User: The target is ribonucleoside-diphosphate reductase from Nitrobacteraceae.

Target sequence: MSKRLPNRRASIAFSFEFEGHRYRASAGFFADGRLAEIFLDTEKAGSALQLHAETAAILVSLCLQHGVDVATVRHSINGPIAVAIDYFTKIVVLS

Starting minibinder sequence: DDPERINIRIKFGDTEINLYFDPDNPDEKVTLVRPINGVTLTVSYKNSDDPDKAAKRMRKKFRKFLKKALPGVKVKLKVEVIR

This is the structural model for those sequences.
């Protein structure tokens, strides 16, 4: 069974501040409208903060793409990635 | 793989929405639904739509939505067709 891959027909980006640092998050969605991936970046390229943000986003995206409930993922995590998940789960993209 | 293929960009506040009109799937309809303050924005397009006409429609819908969702708040809205 092939993995579901995100469709980039629509992406939504959101900028926010968390604990004094600026982040930019963006999301991709499956064709059926479910959240499929998150990207999370800081203004400080190459920093430990950027590394943690990128790693969190990759792991969340892998979970969503392998059938883990977004609610289950959200319950287990904190930090700027949690802000992004809360923002994007309020959005529905249907195709 | 072209992650920067965008036909319409919509910006308001800290939010940016980027829409791609996939010519390989002309009959596909894409719908975005976003609630803010109990008001729901629904924006849709068909991949075969003219981006200029779609942008004009979306601009009108977004202005109405922002008026209802954020009354008395001046929010800069930009709906841009990417060429």
């Amino acid at each position: 069974m092939s993995k579901r891959l995100p469709n980039r027909r629509a992406s939504i980006a959101f900028s926010f501040e968390f604990e004094g640092h600026r982040y930019r998050a963006s999301a991709g969605f499956f064709a059926d409208g479910r959240l499929a991936e998150i990207f999370l970046d800081t203004e400080k390229a190459g920093s430990a903060l950027q590394l943690h943000a990128e790693t969190a986003a990759i792991l969340v995206s892998l979970c969503l793409q392998h059938g883990v409930d977004v609610a289950t993922v959200r319950h287990s995590i904190n930090g700027p990635i949690a802000v992004a998940i809360d923002y994007f789960t309020k959005i529905v993209v249907l195709s | 793989d072209d992650p920067e293929r965008i036909n319409i960009r919509i910006k308001f506040g800290d939010t940016e929405i980027n829409l791609y009109f996939d010519p390989d799937n002309p009959d596909e309809k894409v719908t975005l639904v976003r609630p803010i303050n109990g008001v729901t924005l629904t924006v849709s397009y068909k991949n075969s739509d003219d981006p200029d006409k779609a942008a004009k429609r979306m601009r009108k819908k977004f202005r109405k939505f922002l008026k209802k969702a954020l009354p008395g708040v001046k929010v800069k809205l930009k709906v841009e067709v990417i060429r």

Model: All structures and binding outcomes here are computed predictions, not laboratory measurements.

User: The first candidate is L32S. Binder L32, in strand 3, rests against target I12 and V93. Is this replacement likely to reinforce the interaction?

Model: No, it likely undermines it severely. No reliable bound structure emerges. Small, polar serine probably cannot cover that hydrophobic patch.

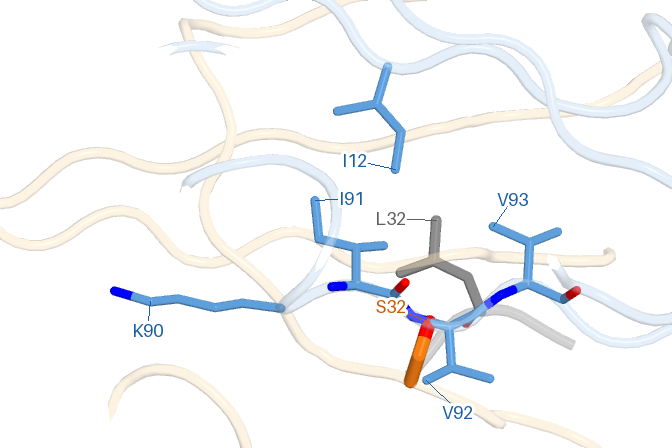
L32S overlaid on the earlier pose near target I12 and V93, with the old side chain gray, the new one orange and target residues blue. The close-ups each come from a single predicted structure, whose polar contacts are dashed; a bond that most other predictions lack is treated as absent in the text.

User: Binder N25, in a loop, only grazes target R9. Should I worry that N25Q might wreck binding?

Model: Yes, binding is predicted to worsen, and the binder's placement becomes uncertain. So faint a contact does not explain the loss.

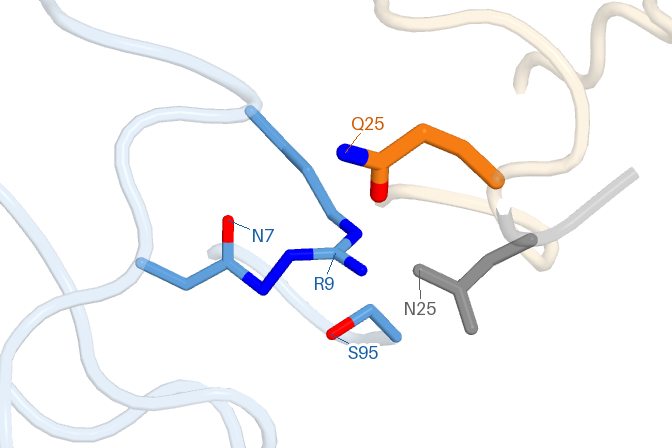
N25Q overlaid on the earlier pose, with target N7, R9 and S95.

User: Binder L19 touches target A10, and binder V33 pairs with the backbone of target V92. Is the L19W, V33G version predicted to beat the working design?

Model: No, it is predicted to be much poorer, with no dependable pose. Tryptophan may crowd the interface, or glycine may loosen strand 3.

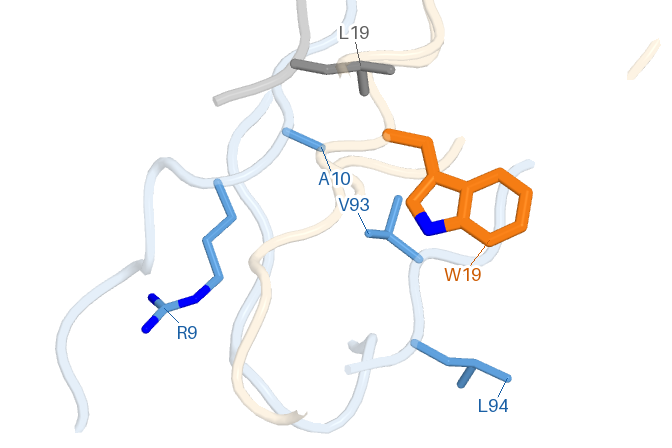
L19W overlaid on the earlier pose, with target A10 and V93.

User: Binder D14 contacts target S15 and forms a salt bridge with target R22. Binder D22 and E28 bridge to target R9, while binder K29 brushes target L94 and S95. Do D14K, D22E, E28V and K29R together weaken predicted binding?

Model: Yes, it is predicted to be far weaker, with no clear docking position. Removing two acids facing target arginines is a plausible cause.

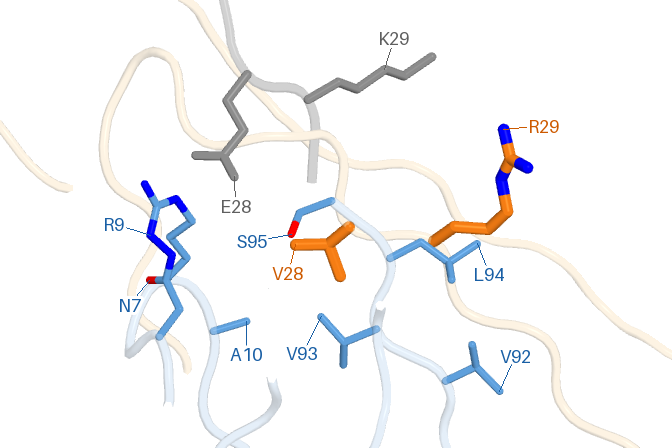
E28V and K29R overlaid on the earlier pose, with target R9, L94 and S95.

User: Binder E28 lies in a loop against target R9 and S95. Assess whether E28T alone damages modelled binding.

Model: It does; modelled binding suffers badly, and the pose is unreliable. Threonine is shorter and uncharged, so the salt bridge to target R9 probably matters.

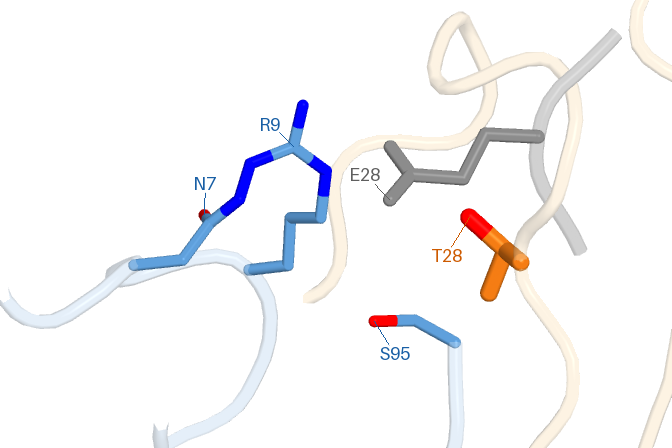
E28T overlaid on the earlier pose, with target R9 and S95.

User: Binder N18 pairs with the backbone of target S11, and binder V30 leans on target R9. Might N18T with V30I be expected to bind more poorly?

Model: No, predicted binding is similar, so neither is kept. Binder T18 retains the backbone bond, which needs no particular side chain, and I30 skims target L94 and S95. Binder Y20 gains contact with target R8, perhaps offsetting the lost bridge from binder D22 to target R9.

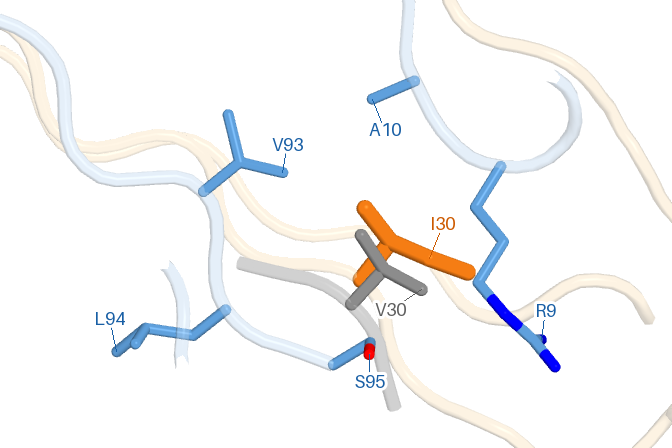
V30I with target R9, L94 and S95.

User: Binder N18 and T31 make backbone hydrogen bonds to target S11 and L94, respectively. Are N18I and T31N likely to reinforce the interaction?

Model: No, they likely undermine it, leaving the complex poorly defined. Asparagine suits strands less well than threonine, and isoleucine removes a polar group; either could contribute.

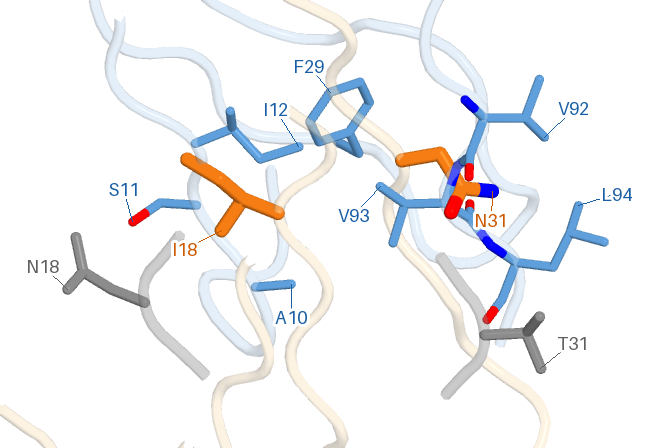
N18I and T31N overlaid on the earlier pose, with target S11 and L94.

User: Binder L19, V30, T31 and V33 meet target A10, R9, L94 and V92, respectively. Should I worry about combining L19F, V30M, T31N and V33T?

Model: Yes, binding is predicted to worsen, and no trustworthy pose appears. Both candidates containing T31N lose ground, which casts suspicion on it without isolating it.

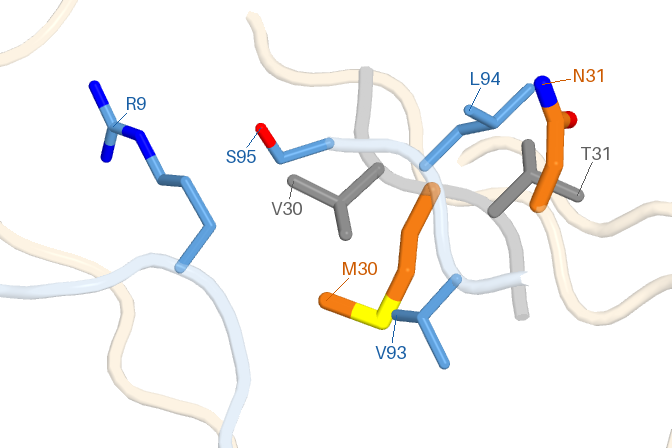
V30M and T31N with target R9, V93 and L94.

User: Binder E16 and E28 form salt bridges with target R24 and R9, respectively. Is the E16K, E28N version expected to be a better binder?

Model: No, it is expected to be far poorer, with no convincing placement. Neither new side chain can make those bridges, and lysine may repel target R24.

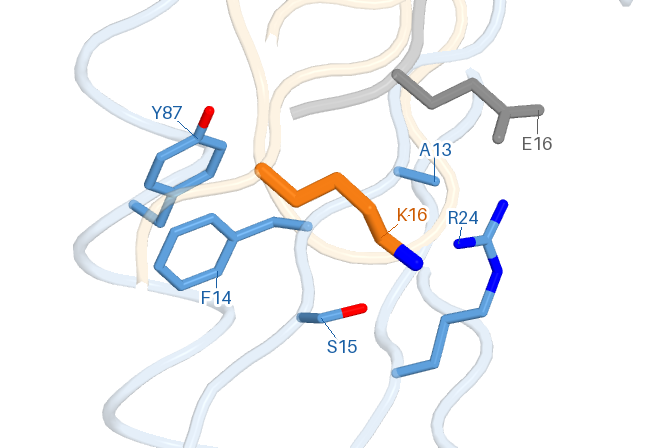
E16K overlaid on the earlier pose, with target A13 and R24.

User: Binder V30 touches target R9, while binder R34 hydrogen-bonds to target Y87 and lies against it and I91. Do V30I and R34M make a weaker binder in the predictions?

Model: No, a much stronger one is predicted, and it becomes the working design. Binder I30 still meets target R9, and binder M34 keeps only target I91. Binder Y20 gains contact with target R8 and A10 and a hydrogen bond to target S11, while binder L19 loses target A10. Uncharged methionine may suit its hydrophobic neighbor better than arginine, though neither replacement is tested alone.

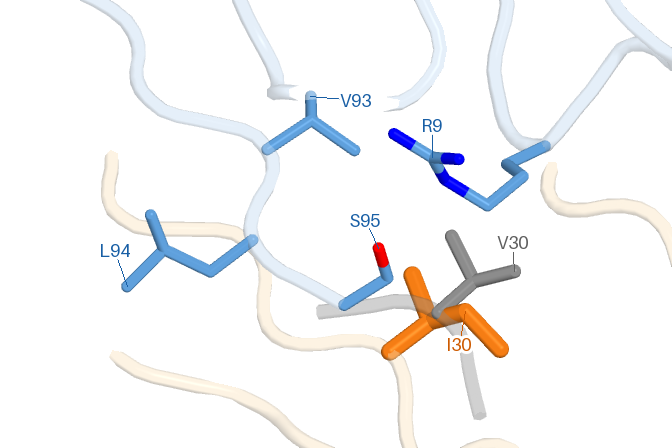
V30I with target R9, V93, L94 and S95.

User: Binder R5, in a loop, has no lasting target contact, while binder E28 still bridges to target R9. Assess whether R5W with E28W damages predicted binding.

Model: It does; predicted binding suffers greatly. The pose shifts, with binder W28 against target H66 and binder W5 still unengaged. Binder D14 loses its bridge to target R22, and binder Y20 loses packing against target R8 and R9. Trading an acid for a bulky ring probably dislodges an anchor.

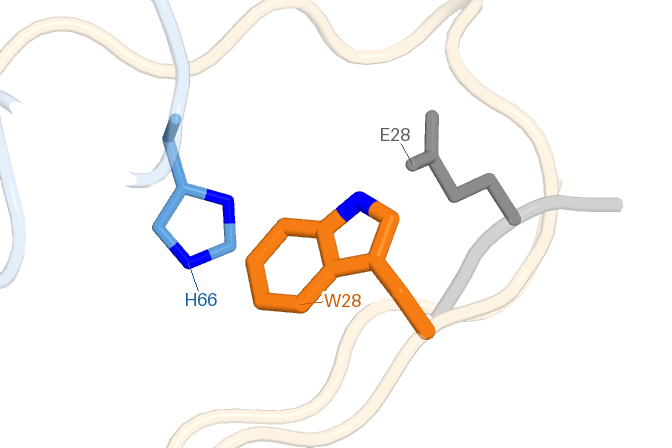
E28W with target H66, the old binder overlaid on the new pose.

User: Binder L32 now only brushes target I12, I91, V92 and V93. Might L32Y be expected to bind more poorly?

Model: Yes, much poorer binding is expected, although tyrosine packs against target I12, I91 and V93. The contacts do not explain this; perhaps its bulk or hydroxyl fits the hydrophobic patch badly.

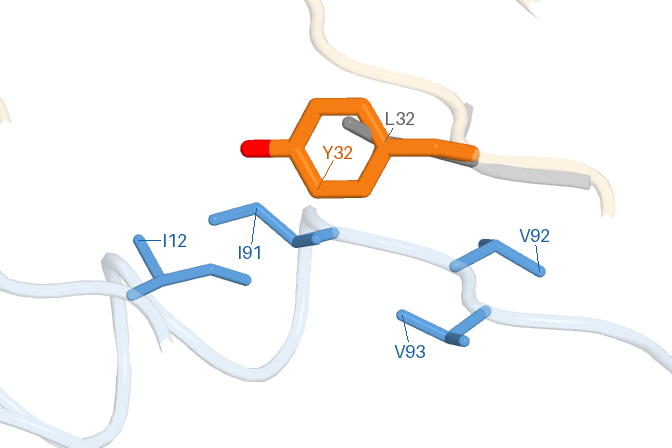
L32Y with target I12, I91, V92 and V93.

User: Binder I30 sits against target R9. Is I30M likely to reinforce the interaction?

Model: No, it likely leaves it as is, so I30 stays. Methionine touches target R9 and S95, and a hydrogen bond to target S11 passes from binder Y20 to binder N18. The position seems to accept either hydrophobic shape.

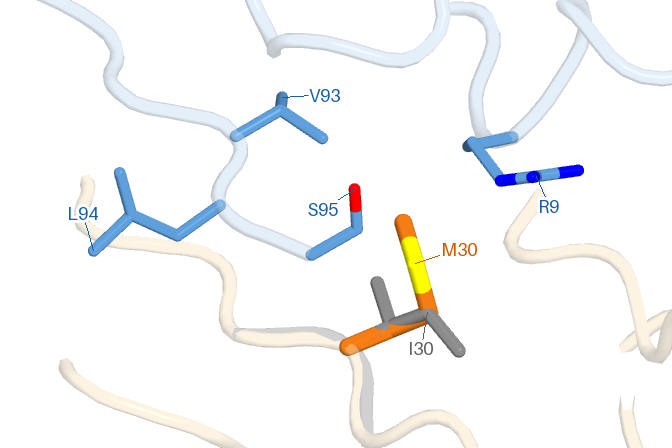
I30M with target R9 and S95.

User: Binder D14 contacts target S15 and R22, binder I17 touches target I12, binder Y20 spans target R8 through S11, and binder T31 pairs with target L94. Should I worry about D14W, I17F, Y20M and T31Y together?

Model: Yes, binding is predicted to worsen sharply, with no credible pose. Losing an acid, losing the tyrosine's contacts or crowding in new rings could each be responsible.

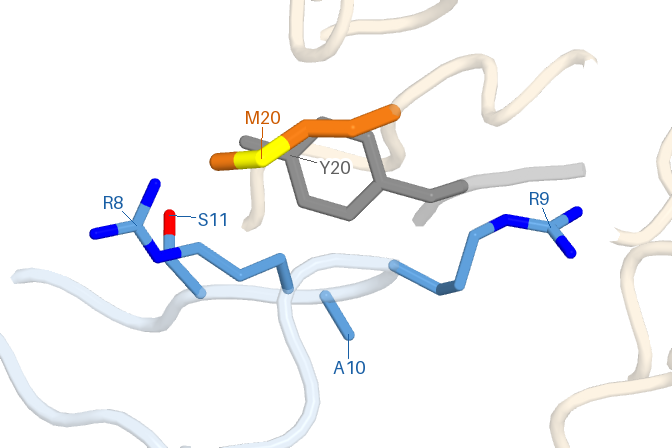
Y20M with target R8, R9, A10 and S11.

User: Binder E16, in strand 2, pairs with the backbone of target A13 and bridges to target R24. Is the E16P version predicted to outdo the working design?

Model: No, it is predicted to be a far poorer binder, and its placement is unresolved. Proline lacks both the charge and a backbone NH, so it probably disrupts the bridge and the strand pairing.

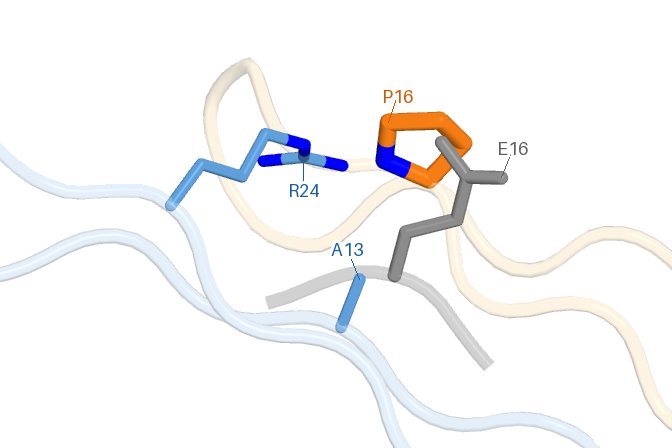
E16P overlaid on the earlier pose, with target A13 and R24.

User: Binder N18, also in strand 2, pairs with target S11. Does N18Q weaken modelled binding?

Model: No, modelled binding is stronger, and Q18 joins the working design. Glutamine offers the same amide with longer reach, but the backbone bond is unchanged and the contacts do not explain the gain.

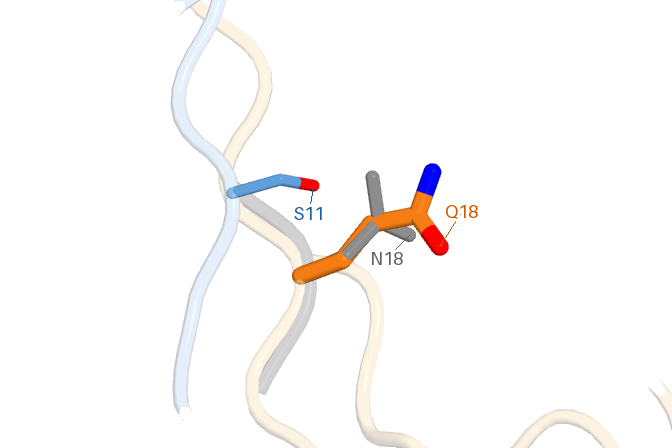
N18Q with target S11.

User: Binder E4, in a loop, has no persistent target contact, and binder Q18 pairs with target S11. Assess whether E4L with Q18T damages computed binding.

Model: It does; computed binding suffers heavily. Yet binder T18 keeps the backbone bond, and binder L19 regains target A10, so the contacts offer no explanation. Threonine appears in an earlier neutral candidate, which hints at a role for E4L without establishing it.

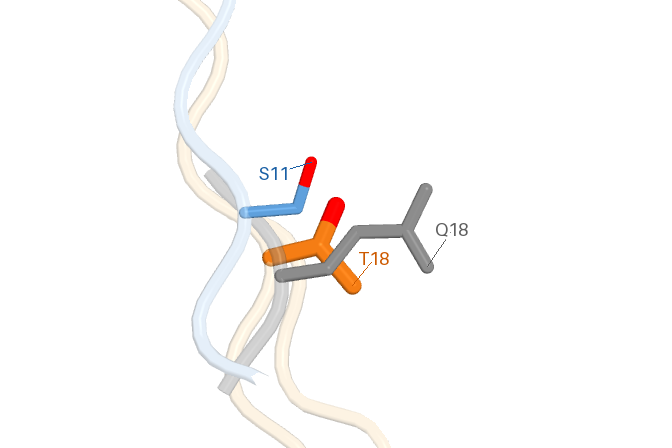
Q18T with target S11.

User: Binder V33 pairs with target V92, and binder Y45, in strand 4, grazes target R9. Binder K61, in the helix, and V73, in a loop, make no sustained target contact. Might V33T, Y45F, K61E and V73E together be expected to bind more poorly?

Model: No, better binding is expected, and all four are kept. Binder T33 preserves the backbone bond, binder L19 regains target A10, and binder I30 adds target V93. Tighter packing or extra negative charge for this arginine-rich site may help, but no single replacement can be credited.

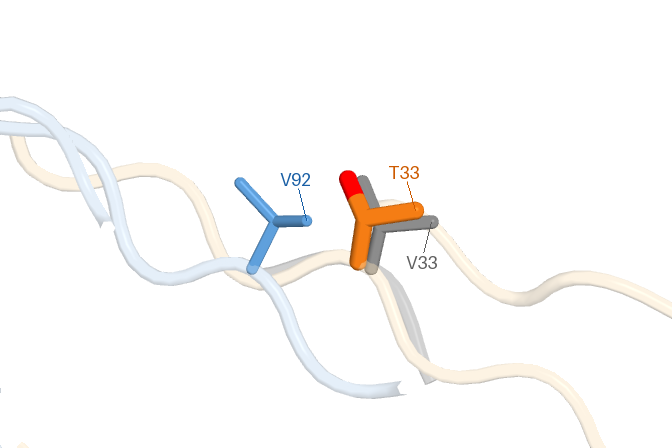
V33T with target V92.

User: Which design comes out best overall?

Model: The one carrying N18Q, V30I, V33T, R34M, Y45F, K61E and V73E. It is predicted to bind far better than the start, with a confidently modelled interface.

Final sequence: DDPERINIRIKFGDTEIQLYFDPDNPDEKITLTMPINGVTLTVSFKNSDDPDKAAKRMRKEFRKFLKKALPGEKVKLKVEVIR

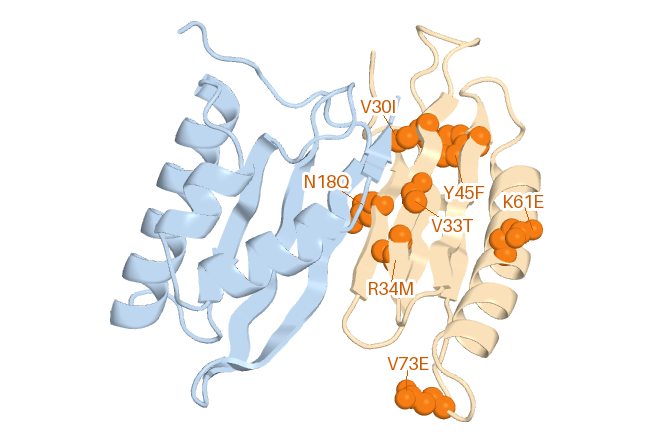
The whole final complex, with the target pale blue, the binder pale orange and side chains that differ from the start as orange spheres.

User: What does this target want from a binder?

Model: The predictions favor backbone pairing along two stretches: binder positions 14, 16, 18 and 20 against target S15, A13, S11 and R9, and binder positions 31 and 33 against target L94 and V92.

They also favor acids facing the arginines, with binder D14, E16 and E28 meeting target R22, R24 and R9, respectively. The evidence is clearest for E28. Elsewhere on the binder, they favor glutamine over asparagine at 18, leucine over serine or tyrosine at 32, and a medium hydrophobic side chain at 30. The best design also sets binder I17 against target I12, binder Y20 against target R9 and A10, and binder M34 against target I91, though none of these is tested alone.

The predictions argue against removing those acids, putting proline in a pairing strand, and making position 32 either small and polar or bulky. Candidates adding aromatic rings along the pairing strands all fare worse, and extra contacts alone do not ensure better predicted binding.